# Editing a nanobody against a putative acetyltransferase from Tropicimonas

Target sequence: MSAAQIRRGDPREPGATALLRASQEIMHASSPPEARNYLPIDKLVAPEIHFFVAEVGEDAQGCVALAERDGYGEVKSMFVRADMRGSGLAAELLAHVEQEARQLGFPLMLLETGTELKAALRFYERSGYAYRGAFGDYTPTPWSLYMEKAL

Starting nanobody, numbered sequentially along the chain: QVQLVESGGGLVQAGGSLRLSCAASGNISKIYLMGWYRQTPGSQRELVATILWNGKDSAGNTNYVDSVKGRFTISGDNAKNTVYLQMSSLKPEDTAVYYCNLQASDKRVPRNYAYWGQGTQVTVSS

The two are predicted to dock like this:
Amino acid sequence: MSAAQIRRGDPREPGATALLRASQEIMHASSPPEARNYLPIDKLVAPEIHFFVAEVGEDAQGCVALAERDGYGEVKSMFVRADMRGSGLAAELLAHVEQEARQLGFPLMLLETGTELKAALRFYERSGYAYRGAFGDYTPTPWSLYMEKAL
Amino acid sequence: QVQLVESGGGLVQAGGSLRLSCAASGNISKIYLMGWYRQTPGSQRELVATILWNGKDSAGNTNYVDSVKGRFTISGDNAKNTVYLQMSSLKPEDTAVYYCNLQASDKRVPRNYAYWGQGTQVTVSS
Repeated sequence: MSAAQIRRGDPREPGATALLRASQEIMHASSPPEARNYLPIDKLVAPEIHFFVAEVGEDAQGCVALAERDGYGEVKSMFVRADMRGSGLAAELLAHVEQEARQLGFPLMLLETGTELKAALRFYERSGYAYRGAFGDYTPTPWSLYMEKAL
Repeated sequence: QVQLVESGGGLVQAGGSLRLSCAASGNISKIYLMGWYRQTPGSQRELVATILWNGKDSAGNTNYVDSVKGRFTISGDNAKNTVYLQMSSLKPEDTAVYYCNLQASDKRVPRNYAYWGQGTQVTVSS
């Protein structure tokens, strides 16, 4: 278990913004534009988005969002600082948004992730997610993989 | 139902080459993503390469994980519903069971299934 505390947050907080920009820089370095499916910060403030920050003190260590969709929850903007990877923090963040989705009555959690994010793919599979095809408004690309978990 | 059959694995010396094949049969959607994954004993499967089919005769877009870029090439033959993985400059670290995967995208069905082959062993000796 990590020492971080998870709370609802605003993606415009300086710590959260720094995490989101770091995540976007990795995506821009590794993916063509059509495979960049992240939500920009101004979309992460929408009322259907539930944004969470993991902190030690006031030091932001990771974040994740739950997006309410039509009949399912979607994991968005999952990011953990490199020095916190392997600490269990990603699992704590994922469990948090899964519980939020259950409380909202969603039977299913879906996500999209990049092929280059090998640790994330292994992590989601260990967390009970299974591969599937594209969902919602996603257009399949060779750089994107999709996964689901029954809640 | 879709069935996937891998072939072409075997034993090869480091620096050598192998070509894997994945033949797909059954009710295949017009748009699908095929990929190669590999797994060593005691580890989770990891992605190697993907190729997108969009219902056209030409090979679609491809992608590779960094560890195989420049050494592996994924390609397809739409007429045979077959995907190939050409592996060159093989290293002992490439030793694994290689699995073919197909992810169908069909908005007419409630769920889009992913299908897996049985796997083919690749062994690279030092």

All structures and effects described here come from a prediction model and may differ from real binding.

## Round 1

The starting nanobody is the incumbent, the best design so far. Its CDR3 residue P110 has no steady target contact. What does P110→R do?

Prediction: Binding is expected to suffer greatly, and the model cannot place the variant confidently. Proline's rigidity may help shape the loop.

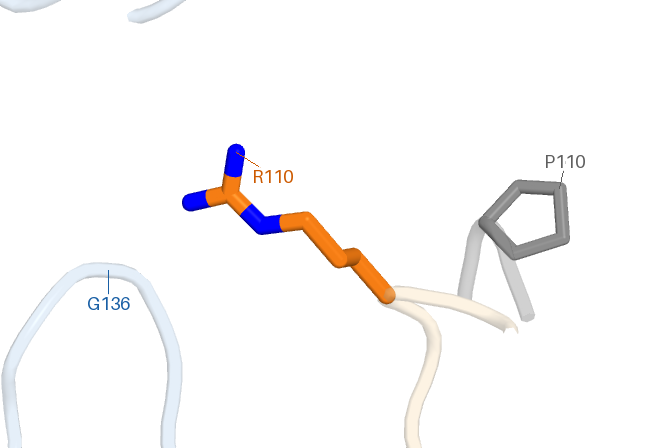
P110→R overlaid on the incumbent's pose near target G136, with the old side chain gray, the new one orange and target residues blue. Here and below, any dashes link polar atoms that lie close in one sampled model; the text follows the consensus of the predictions, so the two can differ.

## Round 2

T50 in CDR2 packs against target P142 and hydrogen-bonds to its backbone. How does T50→H fare?

Prediction: It comes out far behind, with no reliable docking. A rigid, polar ring may fit poorly beside the target's proline.

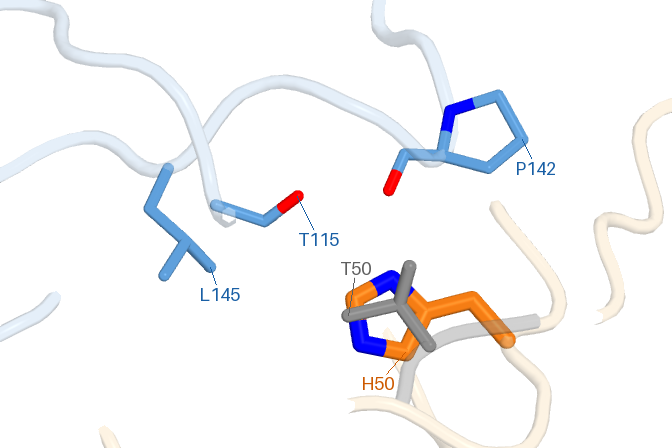
T50→H with target T115, P142 and L145.

## Round 3

I31 in CDR1 grazes target P140, L52 in CDR2 rests on target P140 and P142, and N112 in CDR3 hydrogen-bonds to the target's A134 backbone. What follows from I31→K + L52→Y + N112→V?

Prediction: The variant is far less likely to bind, by the model, and its placement is uncertain. Valine cannot form side-chain hydrogen bonds and tyrosine may crowd the prolines, but no edit is isolated.

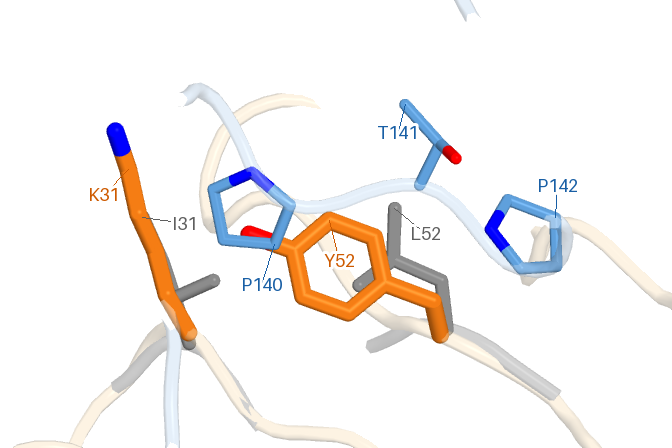
L52→Y and I31→K overlaid on the incumbent's pose, with target P140, T141 and P142.

## Round 4

L33 in CDR1 packs against target P142. In CDR3, S105 brushes target A134 and P140, and K107 hydrogen-bonds to the target's G136 backbone. What is the effect of L33→I + S105→T + K107→R?

Prediction: Predicted binding is sharply reduced, and no dependable complex emerges. Though conservative, the edits at 33 and 105 add branching next to the backbone, which may be awkward here.

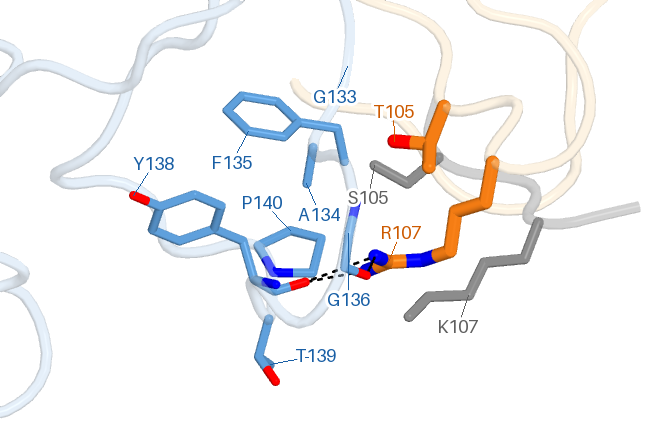
K107→R and S105→T with target G133 to G136 and Y138 to P140.

## Round 5

The binder's I31, L33 and L52 lie against the target loop bearing P140 and P142. How does I31→K + L33→W + L52→V compare?

Prediction: It underperforms badly in silico, without a trustworthy pose. Adding charge, enlarging one leucine and shortening the other could each spoil a nonpolar fit.

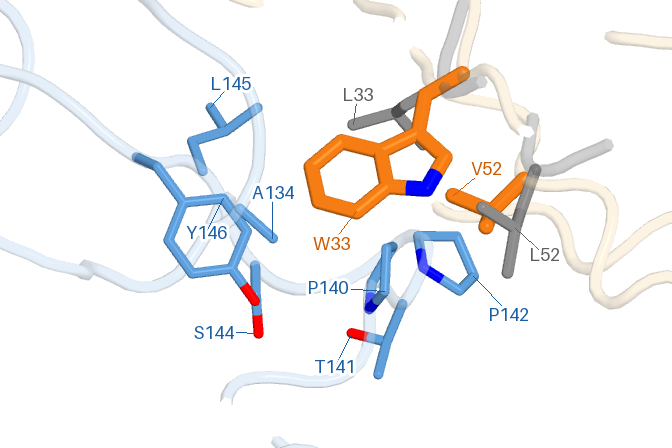
L33→W and L52→V overlaid on the incumbent's pose, with target A134, P140 to P142 and S144 to Y146.

## Round 6

Binder I31 skims target P140, K107 bonds to the target's G136 backbone, and R111 in CDR3 forms a salt bridge with target E148. What about I31→K + K107→R + R111→H?

Prediction: The combination is expected to hurt greatly, and docking becomes uncertain. Histidine, shorter and mostly neutral, probably replaces the salt bridge poorly, though the other edits may contribute.

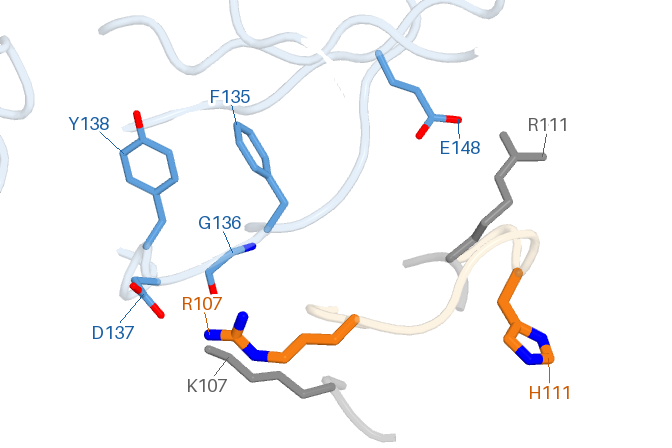
K107→R and R111→H overlaid on the incumbent's pose, with target F135 to Y138 and E148.

## Round 7

A104 in CDR3 only just reaches target G133. What does A104→N do?

Prediction: It comes out ahead and becomes the incumbent. N104 lightly touches target G133 and A134, while binder D66 moves near target E116, a like charge. These contacts do not explain the gain; asparagine may favor a useful loop shape.

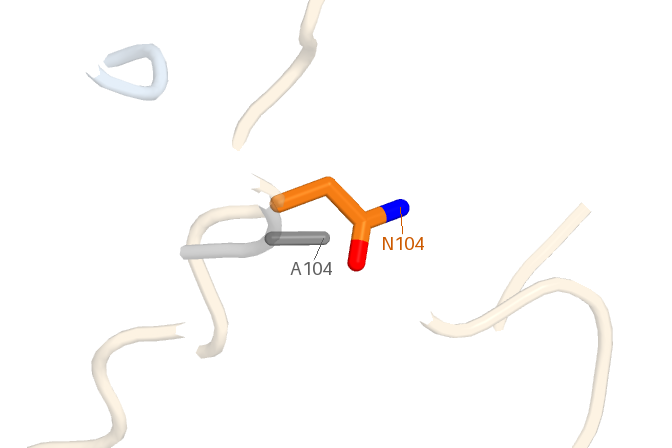
A104→N, with no target residue close enough to be drawn.

## Round 8

Binder S105 now brushes target G133, A134 and P140. How does S105→V fare?

Prediction: The model finds binding much less likely and settles on no clear pose. Both valine and round 4's threonine branch near the backbone, suggesting that this spot has little room.

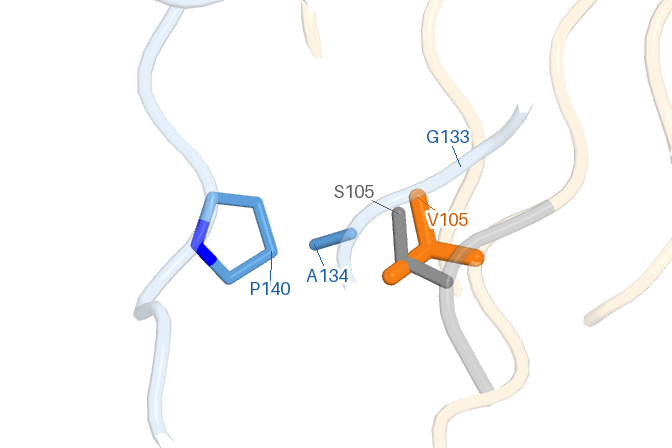
S105→V with target G133, A134 and P140.

## Round 9

Binder L33 now sits in light contact with target T141, P142, S144 and L145. What does L33→I do alone?

Prediction: It falls far behind the incumbent. I33 packs against target P140, and binder L52 loses its packing with target T141. The isomers are equally nonpolar, so shape probably matters, and this edit may also have contributed in round 4.

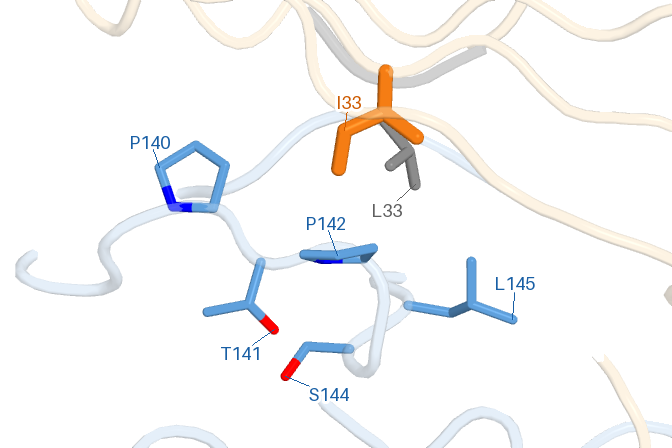
L33→I with target P140 to P142, S144 and L145.

## Round 10

Binder R111 pairs with the charge of target E148. What follows from R111→P?

Prediction: Predicted binding is greatly reduced. P111 makes no steady contact. Binder S105 gains packing against target P140, but framework Q44 loses hydrogen bonds to target R122 and R126, and framework N63 loses its bond to target W143. Removing the charge and constraining the backbone seems to disturb even distant contacts.

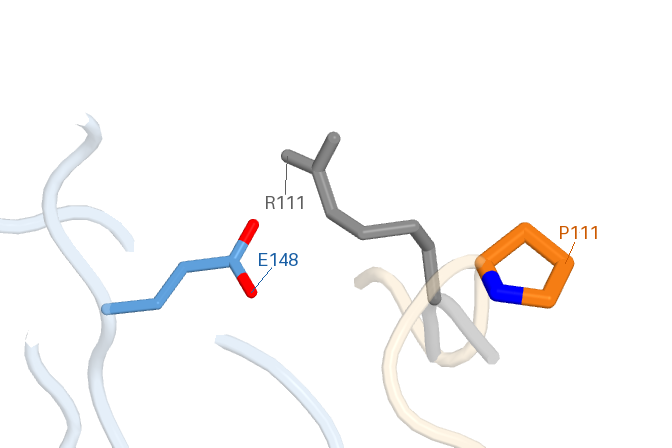
R111→P with target E148.

## Round 11

Binder I31 now packs against target P140, and R111 pairs with target E148. A114 in CDR3 rests on target Y131, and their backbones hydrogen-bond. How does I31→Y + R111→Y + A114→G compare?

Prediction: It underperforms heavily in silico, with no credible placement. Again a replacement at 111 lacks arginine's charge, although glycine's flexibility or the bulk at 31 could also matter.

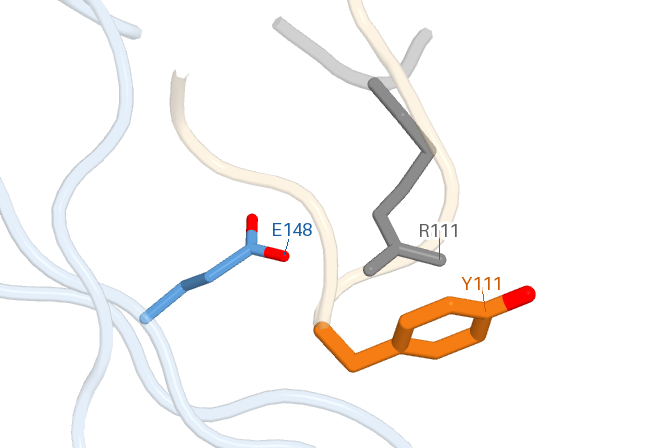
R111→Y overlaid on the incumbent's pose, with target E148.

## Round 12

Binder I31 and L33 meet the target's P140 loop, and A114 lies against target Y131. What is the effect of I31→L + L33→T + A114→Q?

Prediction: The set is expected to hurt substantially, leaving the pose unresolved. Threonine branches like the isoleucine of round 9, making 33 a plausible but unproven cause.

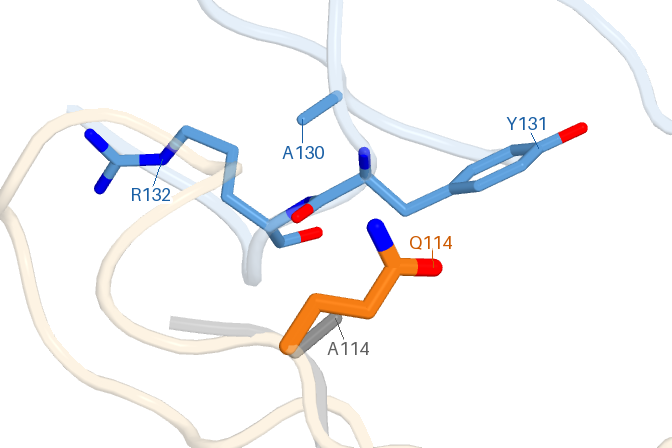
A114→Q overlaid on the incumbent's pose, with target A130, Y131 and R132.

## Round 13

Binder T50 packs and hydrogen-bonds at target P142, S58 in CDR2 has no steady contact, and Y113 in CDR3 grazes target R132 and E148. What about T50→L + S58→D + Y113→S?

Prediction: Predicted binding is improved, and all three edits pass into the new incumbent. L50 gives up the hydrogen bond but packs against target P142 and L145. S113 hydrogen-bonds to the target's G133 backbone, and D58 makes no steady contact.

Elsewhere, binder N63 loses its bond to target W143, N112 its backbone bond to target G133, and A114 its packing against target Y131. A flexible nonpolar chain at 50 and a small hydroxyl at 113 may outweigh these losses, but neither is tested alone.

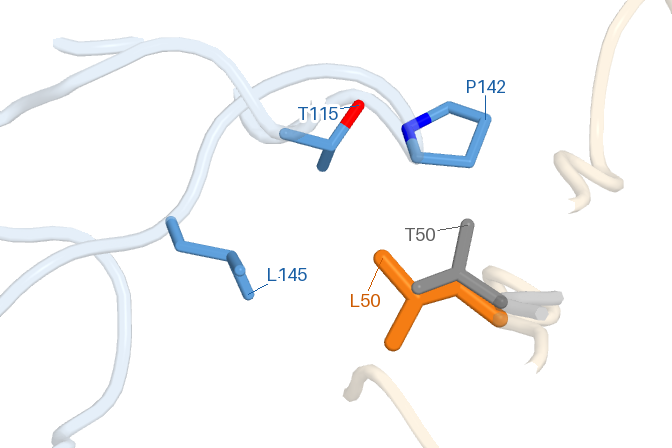
T50→L with target T115, P142 and L145.

## Round 14

Binder L33 lightly touches target T141, P142, S144 and L145, and L50 packs against the same P142 and L145. D106 in CDR3 shares a backbone hydrogen bond with target A134. How does L33→F + L50→F + D106→Y fare?

Prediction: It comes out far behind and cannot be placed with confidence. The aromatic rings may overfill the site, echoing histidine at 50 and tryptophan at 33.

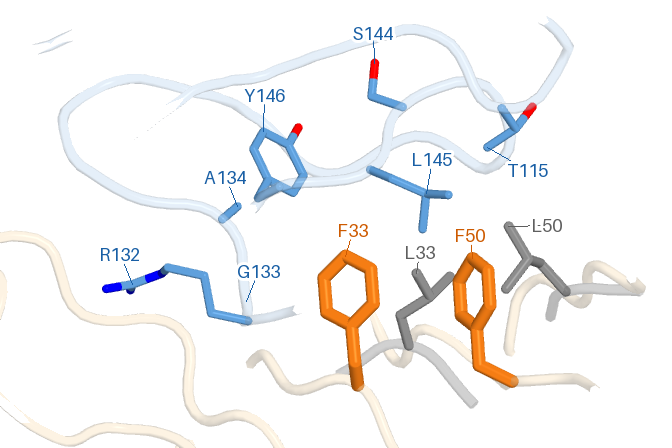
L33→F and L50→F with target T115, R132 to A134 and S144 to Y146.

## Round 15

Binder L52 covers target P140, T141 and P142, S113 bonds to the target's G133 backbone, and A114 now packs against target R132. What does L52→F + S113→N + A114→D do?

Prediction: By the model, binding is far less likely, and the docking is unreliable. Each replacement is larger, so crowding is possible; an acid near target R132 does not rescue the set.

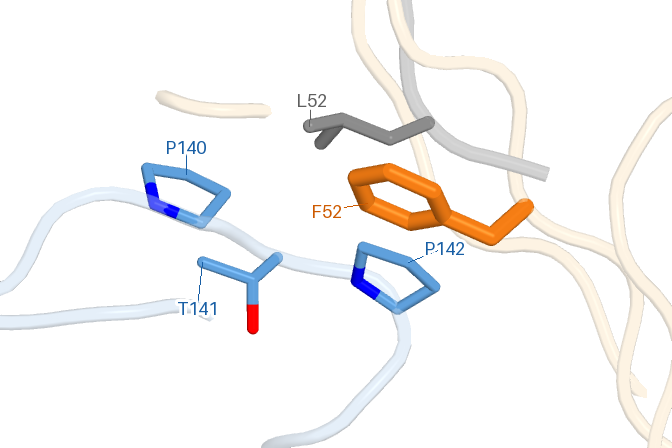
L52→F with target P140, T141 and P142.

## Round 16

In CDR3, Q103 packs against target R132, K107 skims target G136, and S113 bonds to the target's G133 backbone. What follows from Q103→L + K107→L + S113→T?

Prediction: The variant underperforms by a wide margin in silico, with no convincing complex. Leucines may suit these polar surroundings poorly, or threonine's extra methyl may intrude.

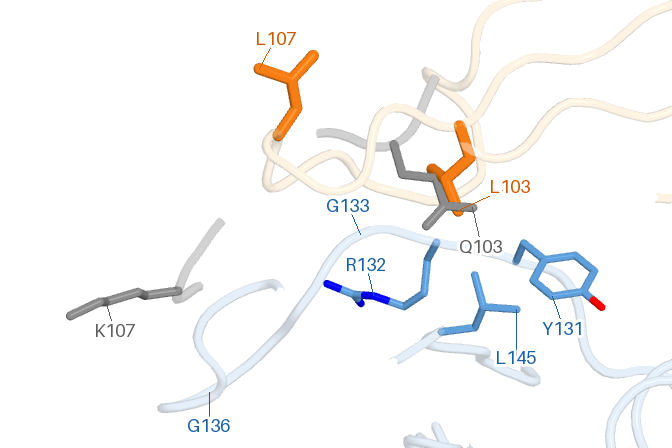
Q103→L and K107→L with target Y131 to G133, G136 and L145.

## Round 17

Binder D106 hydrogen-bonds to target A134, backbone to backbone. How does D106→M compare?

Prediction: It is expected to hurt severely, and the pose becomes uncertain. Methionine has the same backbone, so that contact alone cannot explain the loss. Aspartate may help hold CDR3 in shape.

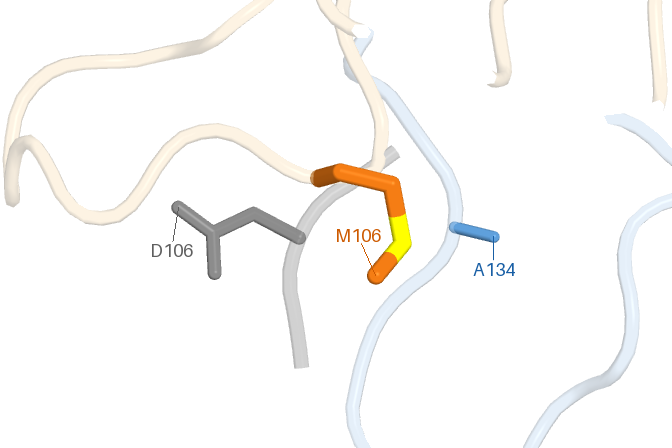
D106→M overlaid on the incumbent's pose, with target A134.

## Round 18

K30 in CDR1 has no steady contact, binder N104 brushes target G133 and A134, and S113 bonds to the target's G133 backbone. What is the effect of K30→S + N104→A + S113→Y, which restores two starting residues?

Prediction: It comes out behind. S30 and Y113 make no steady contact, and A104 only grazes target G133. Binder I31 and R111 lose packing against target P140 and L108 respectively, and P110 loses its backbone bond to target R132. This fits the earlier gains at 104 and 113 without separating the edits.

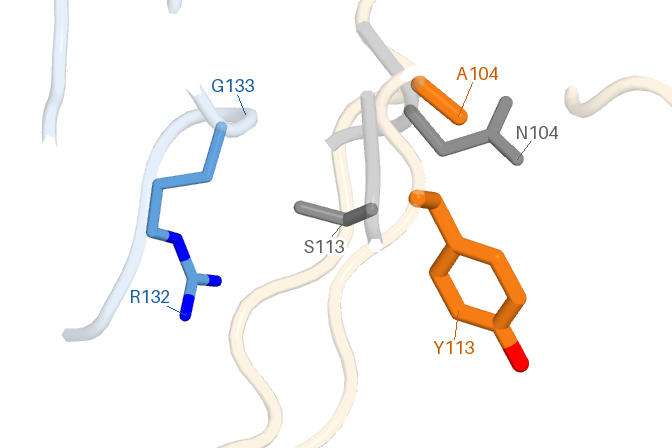
S113→Y and N104→A with target R132 and G133.

## The final design

The best design is the round 13 incumbent, carrying T50→L + S58→D + A104→N + Y113→S. It comes out far ahead of the start in the prediction, with a confidently modelled interface.

Final sequence: QVQLVESGGGLVQAGGSLRLSCAASGNISKIYLMGWYRQTPGSQRELVALILWNGKDDAGNTNYVDSVKGRFTISGDNAKNTVYLQMSSLKPEDTAVYYCNLQNSDKRVPRNSAYWGQGTQVTVSS

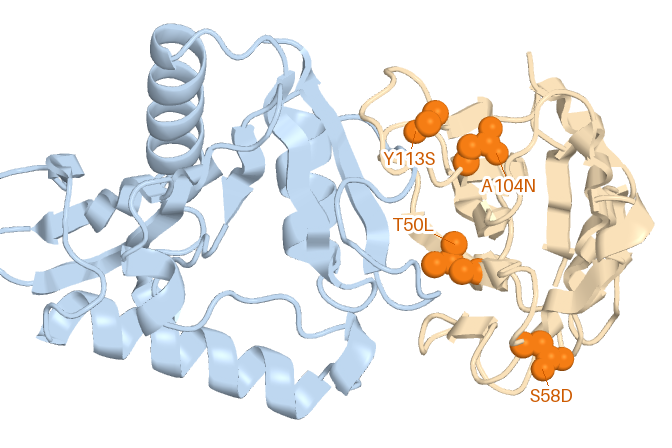
The whole final complex, with the target pale blue, the binder pale orange and side chains that differ from the start as orange spheres.

## What this target wants

Against target P140 to P142 and L145, the predictions favor aliphatic side chains: binder I31, L50 and L52, with L33 alongside. Along target R132 to A134, they favor a CDR3 with compact polar residues, N104, S105, D106 and S113, and with P110 retained. Target E148 appears to want the positive charge of binder R111.

The framework, never edited, completes the modelled interface. Its Y37 and W116 pack against target Y131, Q44 hydrogen-bonds to target R122 and R126, and N63 bonds to target T115 and P142.

The predictions argue against rings at binder 33, 50 and 52, branching near the backbone at 33 and 105, and replacing D106, P110 or R111. Single edits support the warnings at 105, 106, 110 and 111, and those against isoleucine at 33 and histidine at 50; the rest are inferred from combined edits.